The binder covered a mostly helical surface of 6,7-dimethyl-8-ribityllumazine synthase, an enzyme of riboflavin biosynthesis. Two target helices and the adjoining loops formed a patch of leucine, valine and isoleucine side chains bordered by charged groups, and the binder lay across it with its second and third helices. The structures and binding effects described here were all predicted by computation, with no experimental measurement behind them.

Target sequence: MQRIEATLLAHDLKFALVSTRWNHLIVDRLVEGAELAFVQHGGKTENLDHFLVPGSYEVPLVARRLAETGRYDAVVCLGAVIKGDTDHYDFVAGGAANGILNTSLHTGVPVAFGVLTTDTVEQALNRAGIKAGNKGGEAVLAMIETANLLKQIER

Starting binder sequence: GLTKEESKQLFLEGYLFMKALAKSERDRKMYYEIYKYFVKDVNEAENQEEIDDVVSFYRRIFESFLAYQ

In silico complex, binder last:
């Protein structure tokens, strides 16, 4: 059995980040973690495009359009929804996840759903770079590996 | 780097500035929660490097607040 592993080197990759204005004090920390992870693995900042949308409801449409351009090796979606937000928590969580999956399968471009869904502000901050890592950076790392694996499959 | 007490005073001033500009009760509550967790994190820091890391993280939150104004 031959095991095929992709590298975590991002020097030839181009990514789109899609982040929400909703909860931007937290989400901007996810964007920072995403950029840091990309650069730390050899990615070039000029190959990282950042798109700002109003809320998580708008994310699937924008992610799909970006994937369909053929310009990106991956799209990384970043957001935060805290329990009790008036931004229709259950609607966003279900609709956004399904839209992201459909986009990946339709376009062949991997799309990461790096949206925090937490009960409290503290839980969100902890996952945005304080105590429990950075979900934005984790999403980028997964996409570096996945994008590189897809390139190997398509050779 | 800043001491714990210097850090708390600085971010109390930042919190009060954000609170004065809050556009809703939700925003006011969010700013208070962020400040409260800053105080908790800086109090738990065990050395200057940890203090500096906490201060850096919360300073960037404040910078994002200013950029959105």
């Amino acid at each position: 059995m031959q095991r095929i592993e992709a590298t975590l080197l991002a020097h030839d990759l181009k990514f789109a980040l899609v982040s929400t204005r909703w909860n931007h004090l937290i989400v901007d920390r996810l964007v920072e973690g995403a950029e840091l992870a990309f650069v730390q693995h050899g990615g070039k900042t000029e190959n990282l495009d950042h798109f700002l949308v109003p809320g998580s409801y708008e994310v699937p449409l924008v992610a799909r359009r970006l994937a369909e351009t053929g310009r990106y090796d991956a799209v990384v979606c970043l957001g935060a929804v805290i329990k009790g937000d008036t931004d229709h928590y259950d609607f966003v969580a279900g609709g956004a996840a399904n839209g992201i999956l459909n986009t990946s399968l339709h376009t062949g471009v991997p799309v990461a759903f790096g949206v925090l869904t937490t009960d409290t502000v503290e839980q969100a901050l902890n996952r945005a770079g304080i105590k429990a890592g950075n979900k934005g950076g984790e999403a980028v790392l997964a996409m570096i590996e996945t994008a590189n694996l897809l390139k190997q499959i398509e050779r | 780097g800043l001491t714990k007490e210097e850090s708390k005073q600085l971010f109390l001033e930042g919190y009060l500035f954000m609170k004065a500009l809050a556009k809703s009760e939700r925003d006011r509550k969010m700013y208070y929660e962020i400040y409260k967790y800053f105080v908790k994190d800086v109090n738990e820091a065990e050395n200057q490097e940890e203090i500096d890391d906490v201060v850096s993280f919360y300073r960037r939150i404040f910078e994002s607040f200013l950029a959105y104004q």

The first design introduced Tyr68Arg, and computed binding went down sharply. Tyr68, near the end of the binder's third helix, had rested against the target's Arg21 and His24. With arginine there, the binder could not be placed reliably. A new positive charge beside the target's Arg21 may have been the trouble, though there was no dependable structure to confirm it.

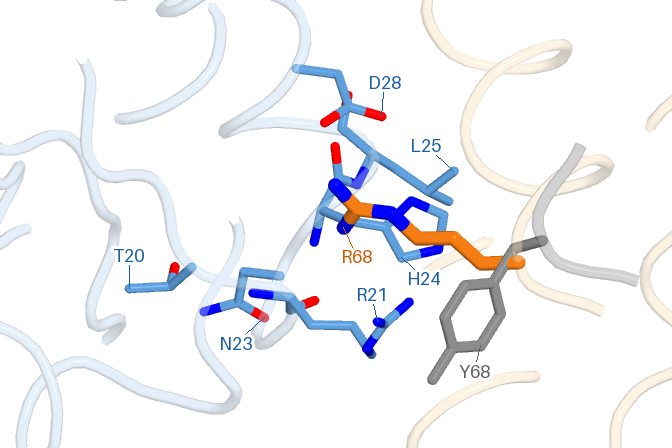
Tyr68Arg overlaid on the earlier pose near the target's Arg21, His24 and Asp28, with the old side chain in gray, the new one in orange and target residues in blue. Each close-up shows one of several predicted models, with close polar atoms joined by dashes; the text goes by what most predictions agree on, which may be fewer bonds.

Met30Thr, Glu44Leu and Phe57Ile, made together on the starting binder, were predicted to be very damaging. In the second helix, Met30 had touched the target's Val121 and Glu44 had formed a salt bridge with its Lys131. In the third, Phe57 had nestled among the target's Arg29, Leu125, Ala128, Gly129 and Ile130. The substitutions shortened two hydrophobic side chains and removed a charge, and the resulting loss of a credible complex could not be assigned to any one of them.

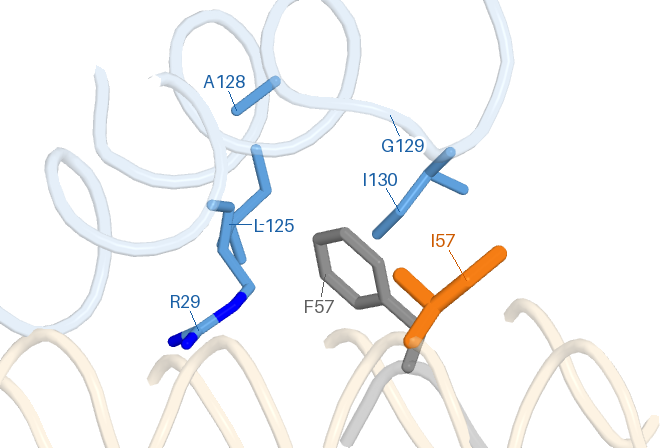
Phe57Ile superimposed on the earlier pose, with the target's Arg29, Leu125, Ala128, Gly129 and Ile130.

With Asp53Asn, computed binding went up, and this became the best design so far. Neither the acid nor the neutral amide at this third-helix position made a lasting contact with the target. Elsewhere, the binder's Arg60 gained a backbone hydrogen bond with the target's Arg29, and its Lys40 was no longer close to the like-charged Lys131 of the target. A small shift in docking may have helped, but the local contacts did not explain the gain.

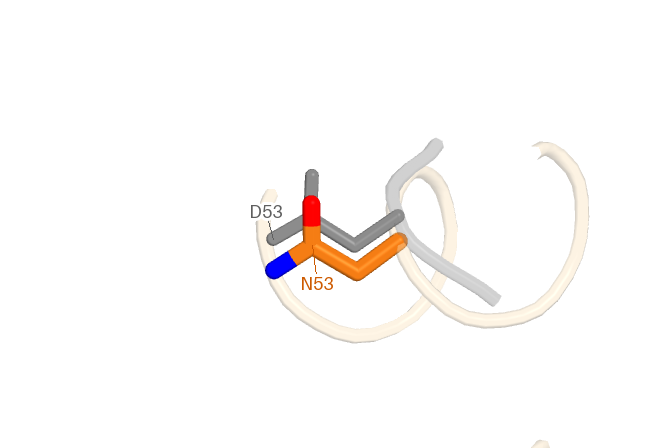
Asp53Asn, with no target residue near enough to be drawn.

Adding Glu44His, Arg60Ser and Phe65Tyr to the Asn53 binder sent computed binding far down. Arg60 had formed a salt bridge with the target's Glu32, which serine cannot do, and Phe65 had only grazed the target's Leu25. The design also gave up the acid at position 44 and placed a hydroxyl near that leucine. No convincing docked structure emerged, and the separate effects remained unknown.

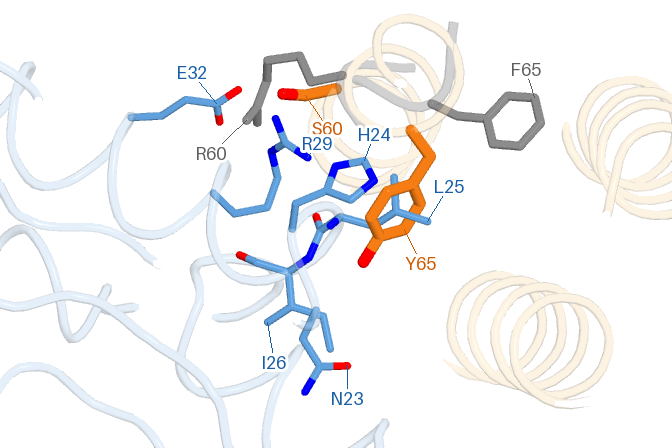
Arg60Ser and Phe65Tyr laid over the earlier pose, near the target's Leu25, Arg29 and Glu32.

Ile61Met was predicted to be tolerated, with no real gain, so isoleucine stayed. Both side chains lay against the target's Leu25 and Arg29 from the binder's third helix, although the backbone hydrogen bond of neighboring Arg60 disappeared in the variant. A flexible hydrophobic chain could apparently cover this spot about as well as a branched one.

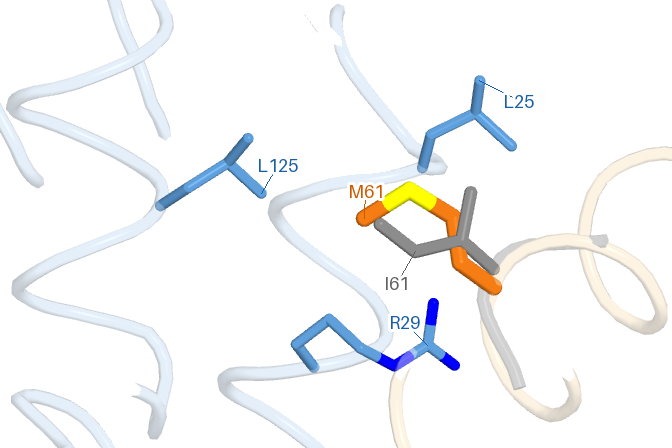
Ile61Met beside the target's Leu25, Arg29 and Leu125.

At the same position, Ile61Asp lowered computed binding drastically. The packing against the target's Leu25 and Arg29 gave way to a complex that could not be modelled with confidence. Aspartate might seem a good partner for an arginine, but it is short and costly to strip of water. Taken with the methionine result, this suggested that the site needed nonpolar bulk.

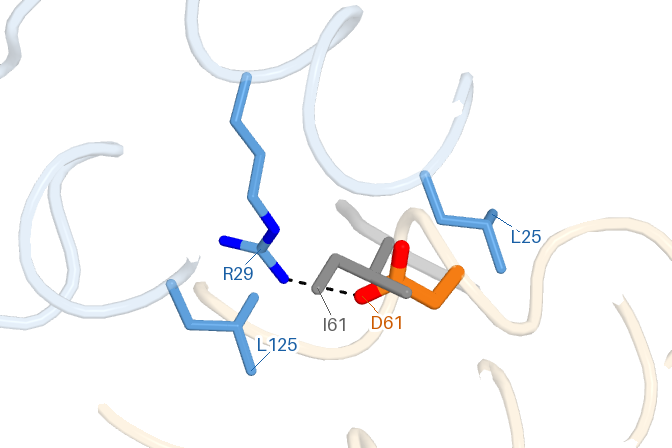
Ile61Asp with the target's Leu25, Arg29 and Leu125.

Tyr68Ser left computed binding essentially unchanged and was not adopted at this stage. In the best design so far, the tyrosine had leaned on the target's His24, which serine hardly reached. Meanwhile, the binder's Tyr58 picked up a contact with the target's Ile130. The ring thus seemed dispensable, so the earlier result with arginine probably reflected the charge or length it brought.

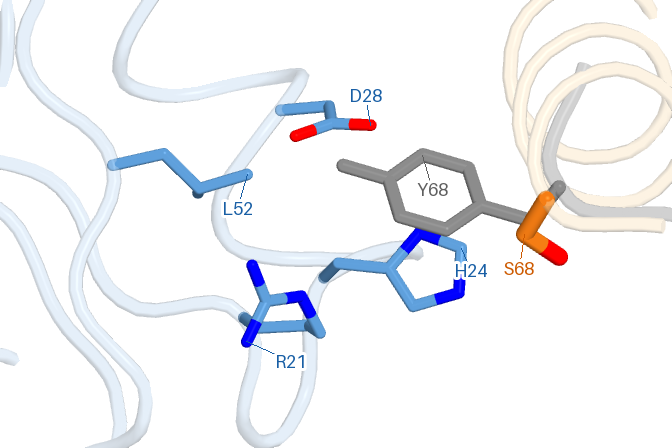
Tyr68Ser near the target's Arg21, His24, Asp28 and Leu52.

The prediction for Arg26His was also neutral, and the best design so far stood. From the binder's second helix, arginine had packed against the target's Trp22, hydrogen bonded to Asn23 and formed a salt bridge with Asp85. Histidine kept the first two interactions and lost the bridge, while the binder's Met30 gained contact with the target's Ile26. Either the bridge was worth little or the new packing made up for it.

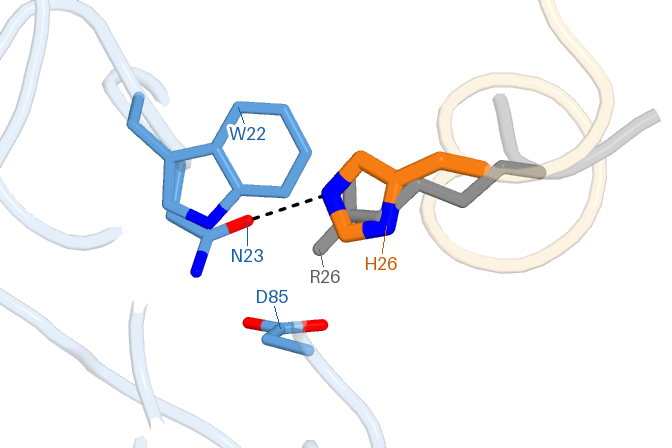
Arg26His with the target's Trp22, Asn23 and Asp85.

Combining Glu44Trp, Ile61Arg and Phe65Met was predicted to be severely damaging, and no trustworthy binding arrangement was found. Arg61 would have put a positive charge where isoleucine had covered the target's Leu25 and Arg29, which made it a reasonable suspect. However, the design also replaced an acid with a bulky ring at position 44 and removed the ring beside the target's Leu25 at position 65, so the cause was not isolated.

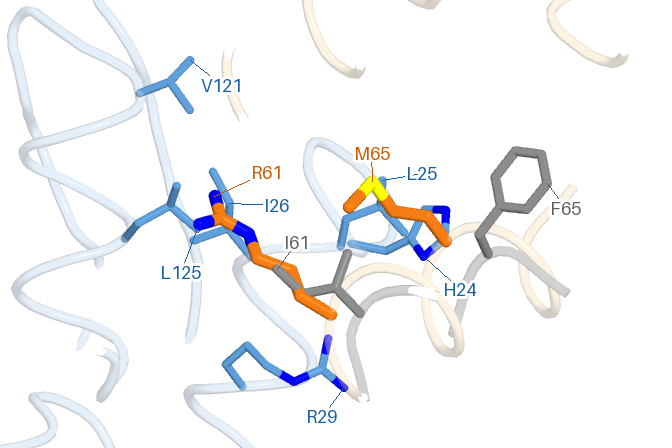
Ile61Arg and Phe65Met placed on the earlier pose, near the target's Leu25, Ile26, Arg29 and Leu125.

Computed binding went down with Arg60Lys. Arginine had made the salt bridge to the target's Glu32 and the backbone hydrogen bond with its Arg29, whereas lysine merely lay against Arg29. Positive charge alone was therefore insufficient in the model. The longer reach and forked hydrogen-bonding tip of arginine probably suited the glutamate better.

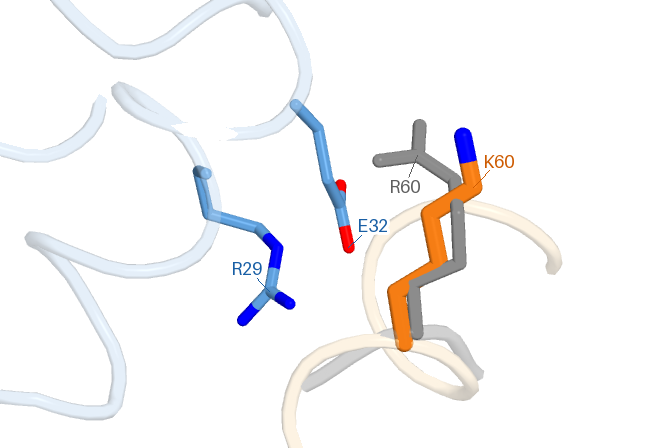
Arg60Lys alongside the target's Arg29 and Glu32.

Phe57Tyr caused a large fall in computed binding. The phenylalanine had sat between the target's Arg29, Leu125 and the loop carrying Gly129, and one added hydroxyl was enough to leave the docking uncertain. The likely reading was a snug, largely nonpolar pocket with no room or partner for that group. The earlier design containing Ile57 was consistent with a demanding site, though it had carried other substitutions.

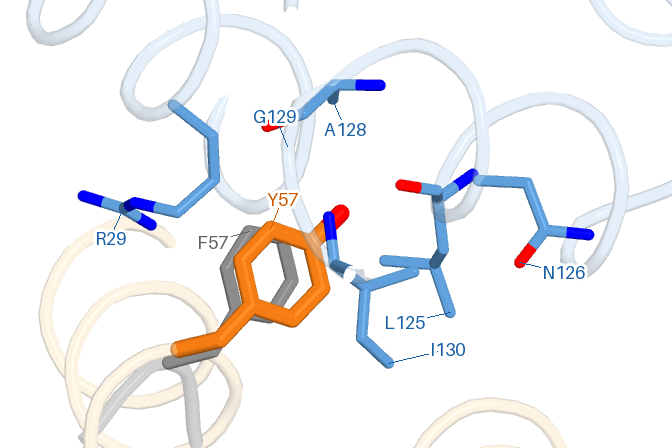
Phe57Tyr overlaid on the earlier pose among the target's Arg29, Leu125, Asn126, Ala128, Gly129 and Ile130.

Next came Glu33Asp, Phe38Val and Phe65His, which together were predicted to be highly damaging. The binder's Glu33 had contacted the target's Val121, Phe38 had contacted Ile130, and Phe65 had brushed Leu25. All three replacements were smaller, so thinner packing or a less stable binder fold was plausible. Without a reliable complex or single variants, their roles could not be separated.

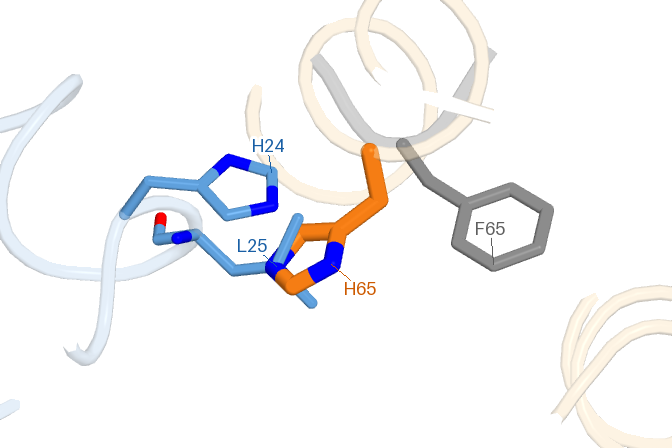
Phe65His superimposed on the earlier pose, next to the target's His24 and Leu25.

Arg26His, Phe38Asn and Tyr68Ser in combination were predicted to be advantageous, and all three joined Asn53 in the best design so far. His26 again held the target's Trp22 and Asn23 without the Asp85 bridge, Ser68 only skimmed His24, and Asn38 gave up the contact phenylalanine had made with Ile130. In exchange, the binder's Met30 reached the target's Ile26, and its Tyr37 packed against Asn126. The second helix may have settled differently. Although His26 and Ser68 had each been neutral alone, Asn38 was never tested by itself, so the gain belonged to the set.

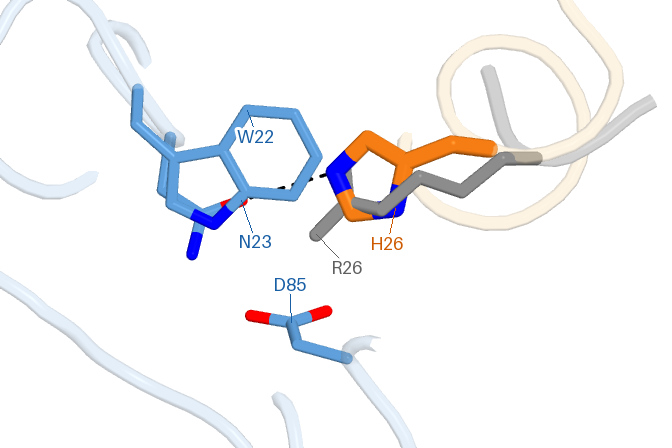
Arg26His in the combined design, with the target's Trp22, Asn23 and Asp85.

On this new background, Tyr37Lys drove computed binding steeply down. The second-helix tyrosine had lain across the target's Glu122, Leu125 and Asn126 and hydrogen bonded to Asn126. Lysine kept that hydrogen bond, still touched Glu122 and Leu125, and added a salt bridge to Glu122. Both it and the binder's Phe57 also reached the target's Ile130. However, its charge sat near the target's Lys131, and its thin chain offered less surface than a ring. Those costs probably outweighed the new contacts.

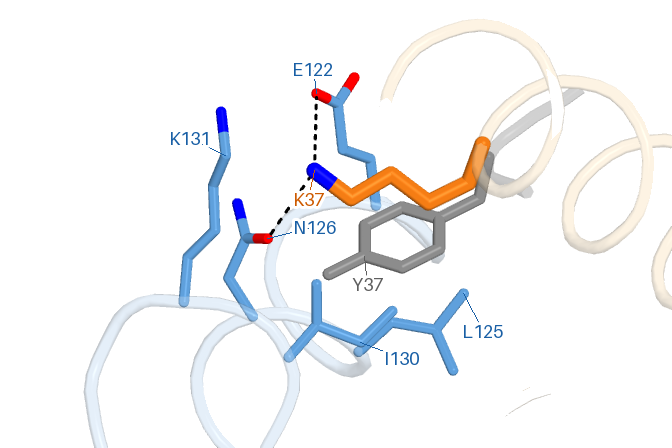
Tyr37Lys among the target's Glu122, Leu125, Asn126, Ile130 and Lys131.

Asp41Val raised computed binding and was kept in the best design so far. Aspartate, a turn along the helix from Tyr37, had touched the target's Lys131 and formed a salt bridge with it. Valine lost the bridge but packed against both Lys131 and Ile130, and the binder's Tyr37 and Phe57 also closed onto Ile130. A hydrophobic cluster around that isoleucine appeared to be worth more than an ion pair, which must compete with water.

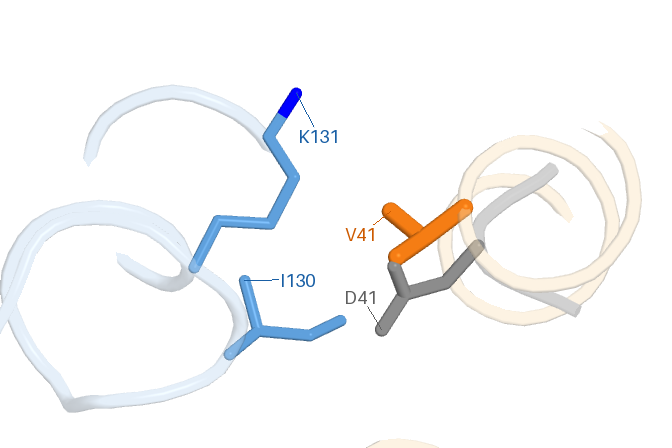
Asp41Val against the target's Ile130 and Lys131.

Met30Ile made little difference to computed binding, and methionine was retained. Methionine had packed against the target's Ile26 and Val121, while the shorter, branched isoleucine made only glancing contact with Asn23, Ile82 and Val121. The contacts did not explain why looser packing cost so little.

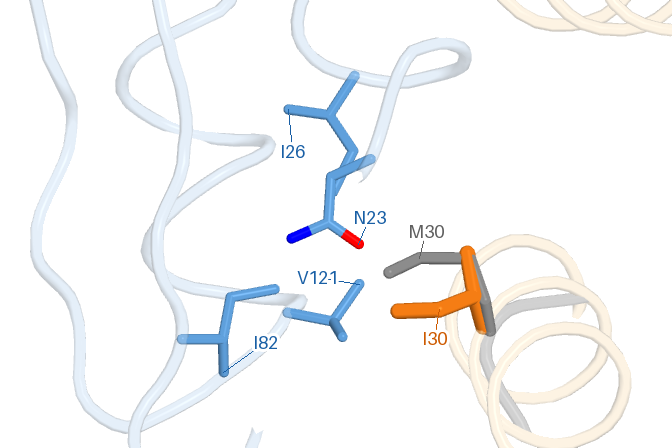
Met30Ile near the target's Asn23, Ile26, Ile82 and Val121.

The best design overall carried Arg26His, Phe38Asn, Asp41Val, Asp53Asn and Tyr68Ser. Its computed binding was far above that of the starting binder, and its interface was modelled with confidence.

Final binder sequence: GLTKEESKQLFLEGYLFMKALAKSEHDRKMYYEIYKYNVKVVNEAENQEEIDNVVSFYRRIFESFLASQ

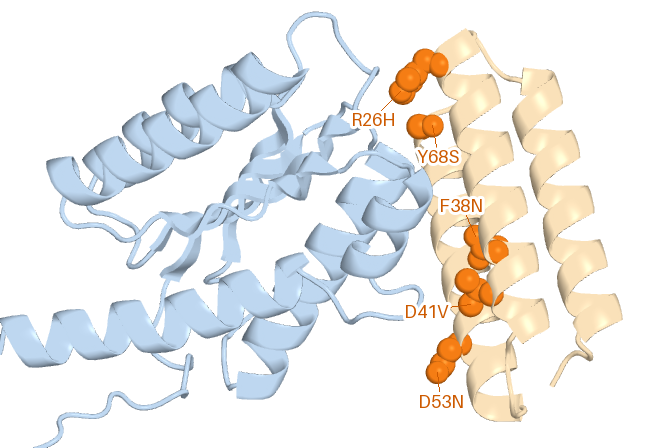
The whole final complex, with the target in pale blue, the binder in pale orange and the side chains that differ from the start as orange spheres.

Overall, the predictions favored a binder that covered the target's Leu25, Val121, Leu125 and Ile130 with well-fitted nonpolar surfaces. That meant phenylalanine at binder position 57, isoleucine or methionine at 61, tyrosine at 37 and valine at 41. The binder's Tyr31 and Ile34 also covered the target's Leu25 but were never varied. Around this core, the models preferred arginine at 60 to reach the target's Glu32, and retained the binder's untested Ser64, hydrogen bonded to the target's Asp28 and Arg29. There was more freedom at 26 (arginine or histidine), 30 (methionine or isoleucine) and 68 (tyrosine or serine). The predictions argued against a hydroxyl on the ring at 57, a charge at 61, lysine at 37 or 60, and arginine at 68, and against giving up packing near the target's Leu125 and Ile130 for the sake of a salt bridge.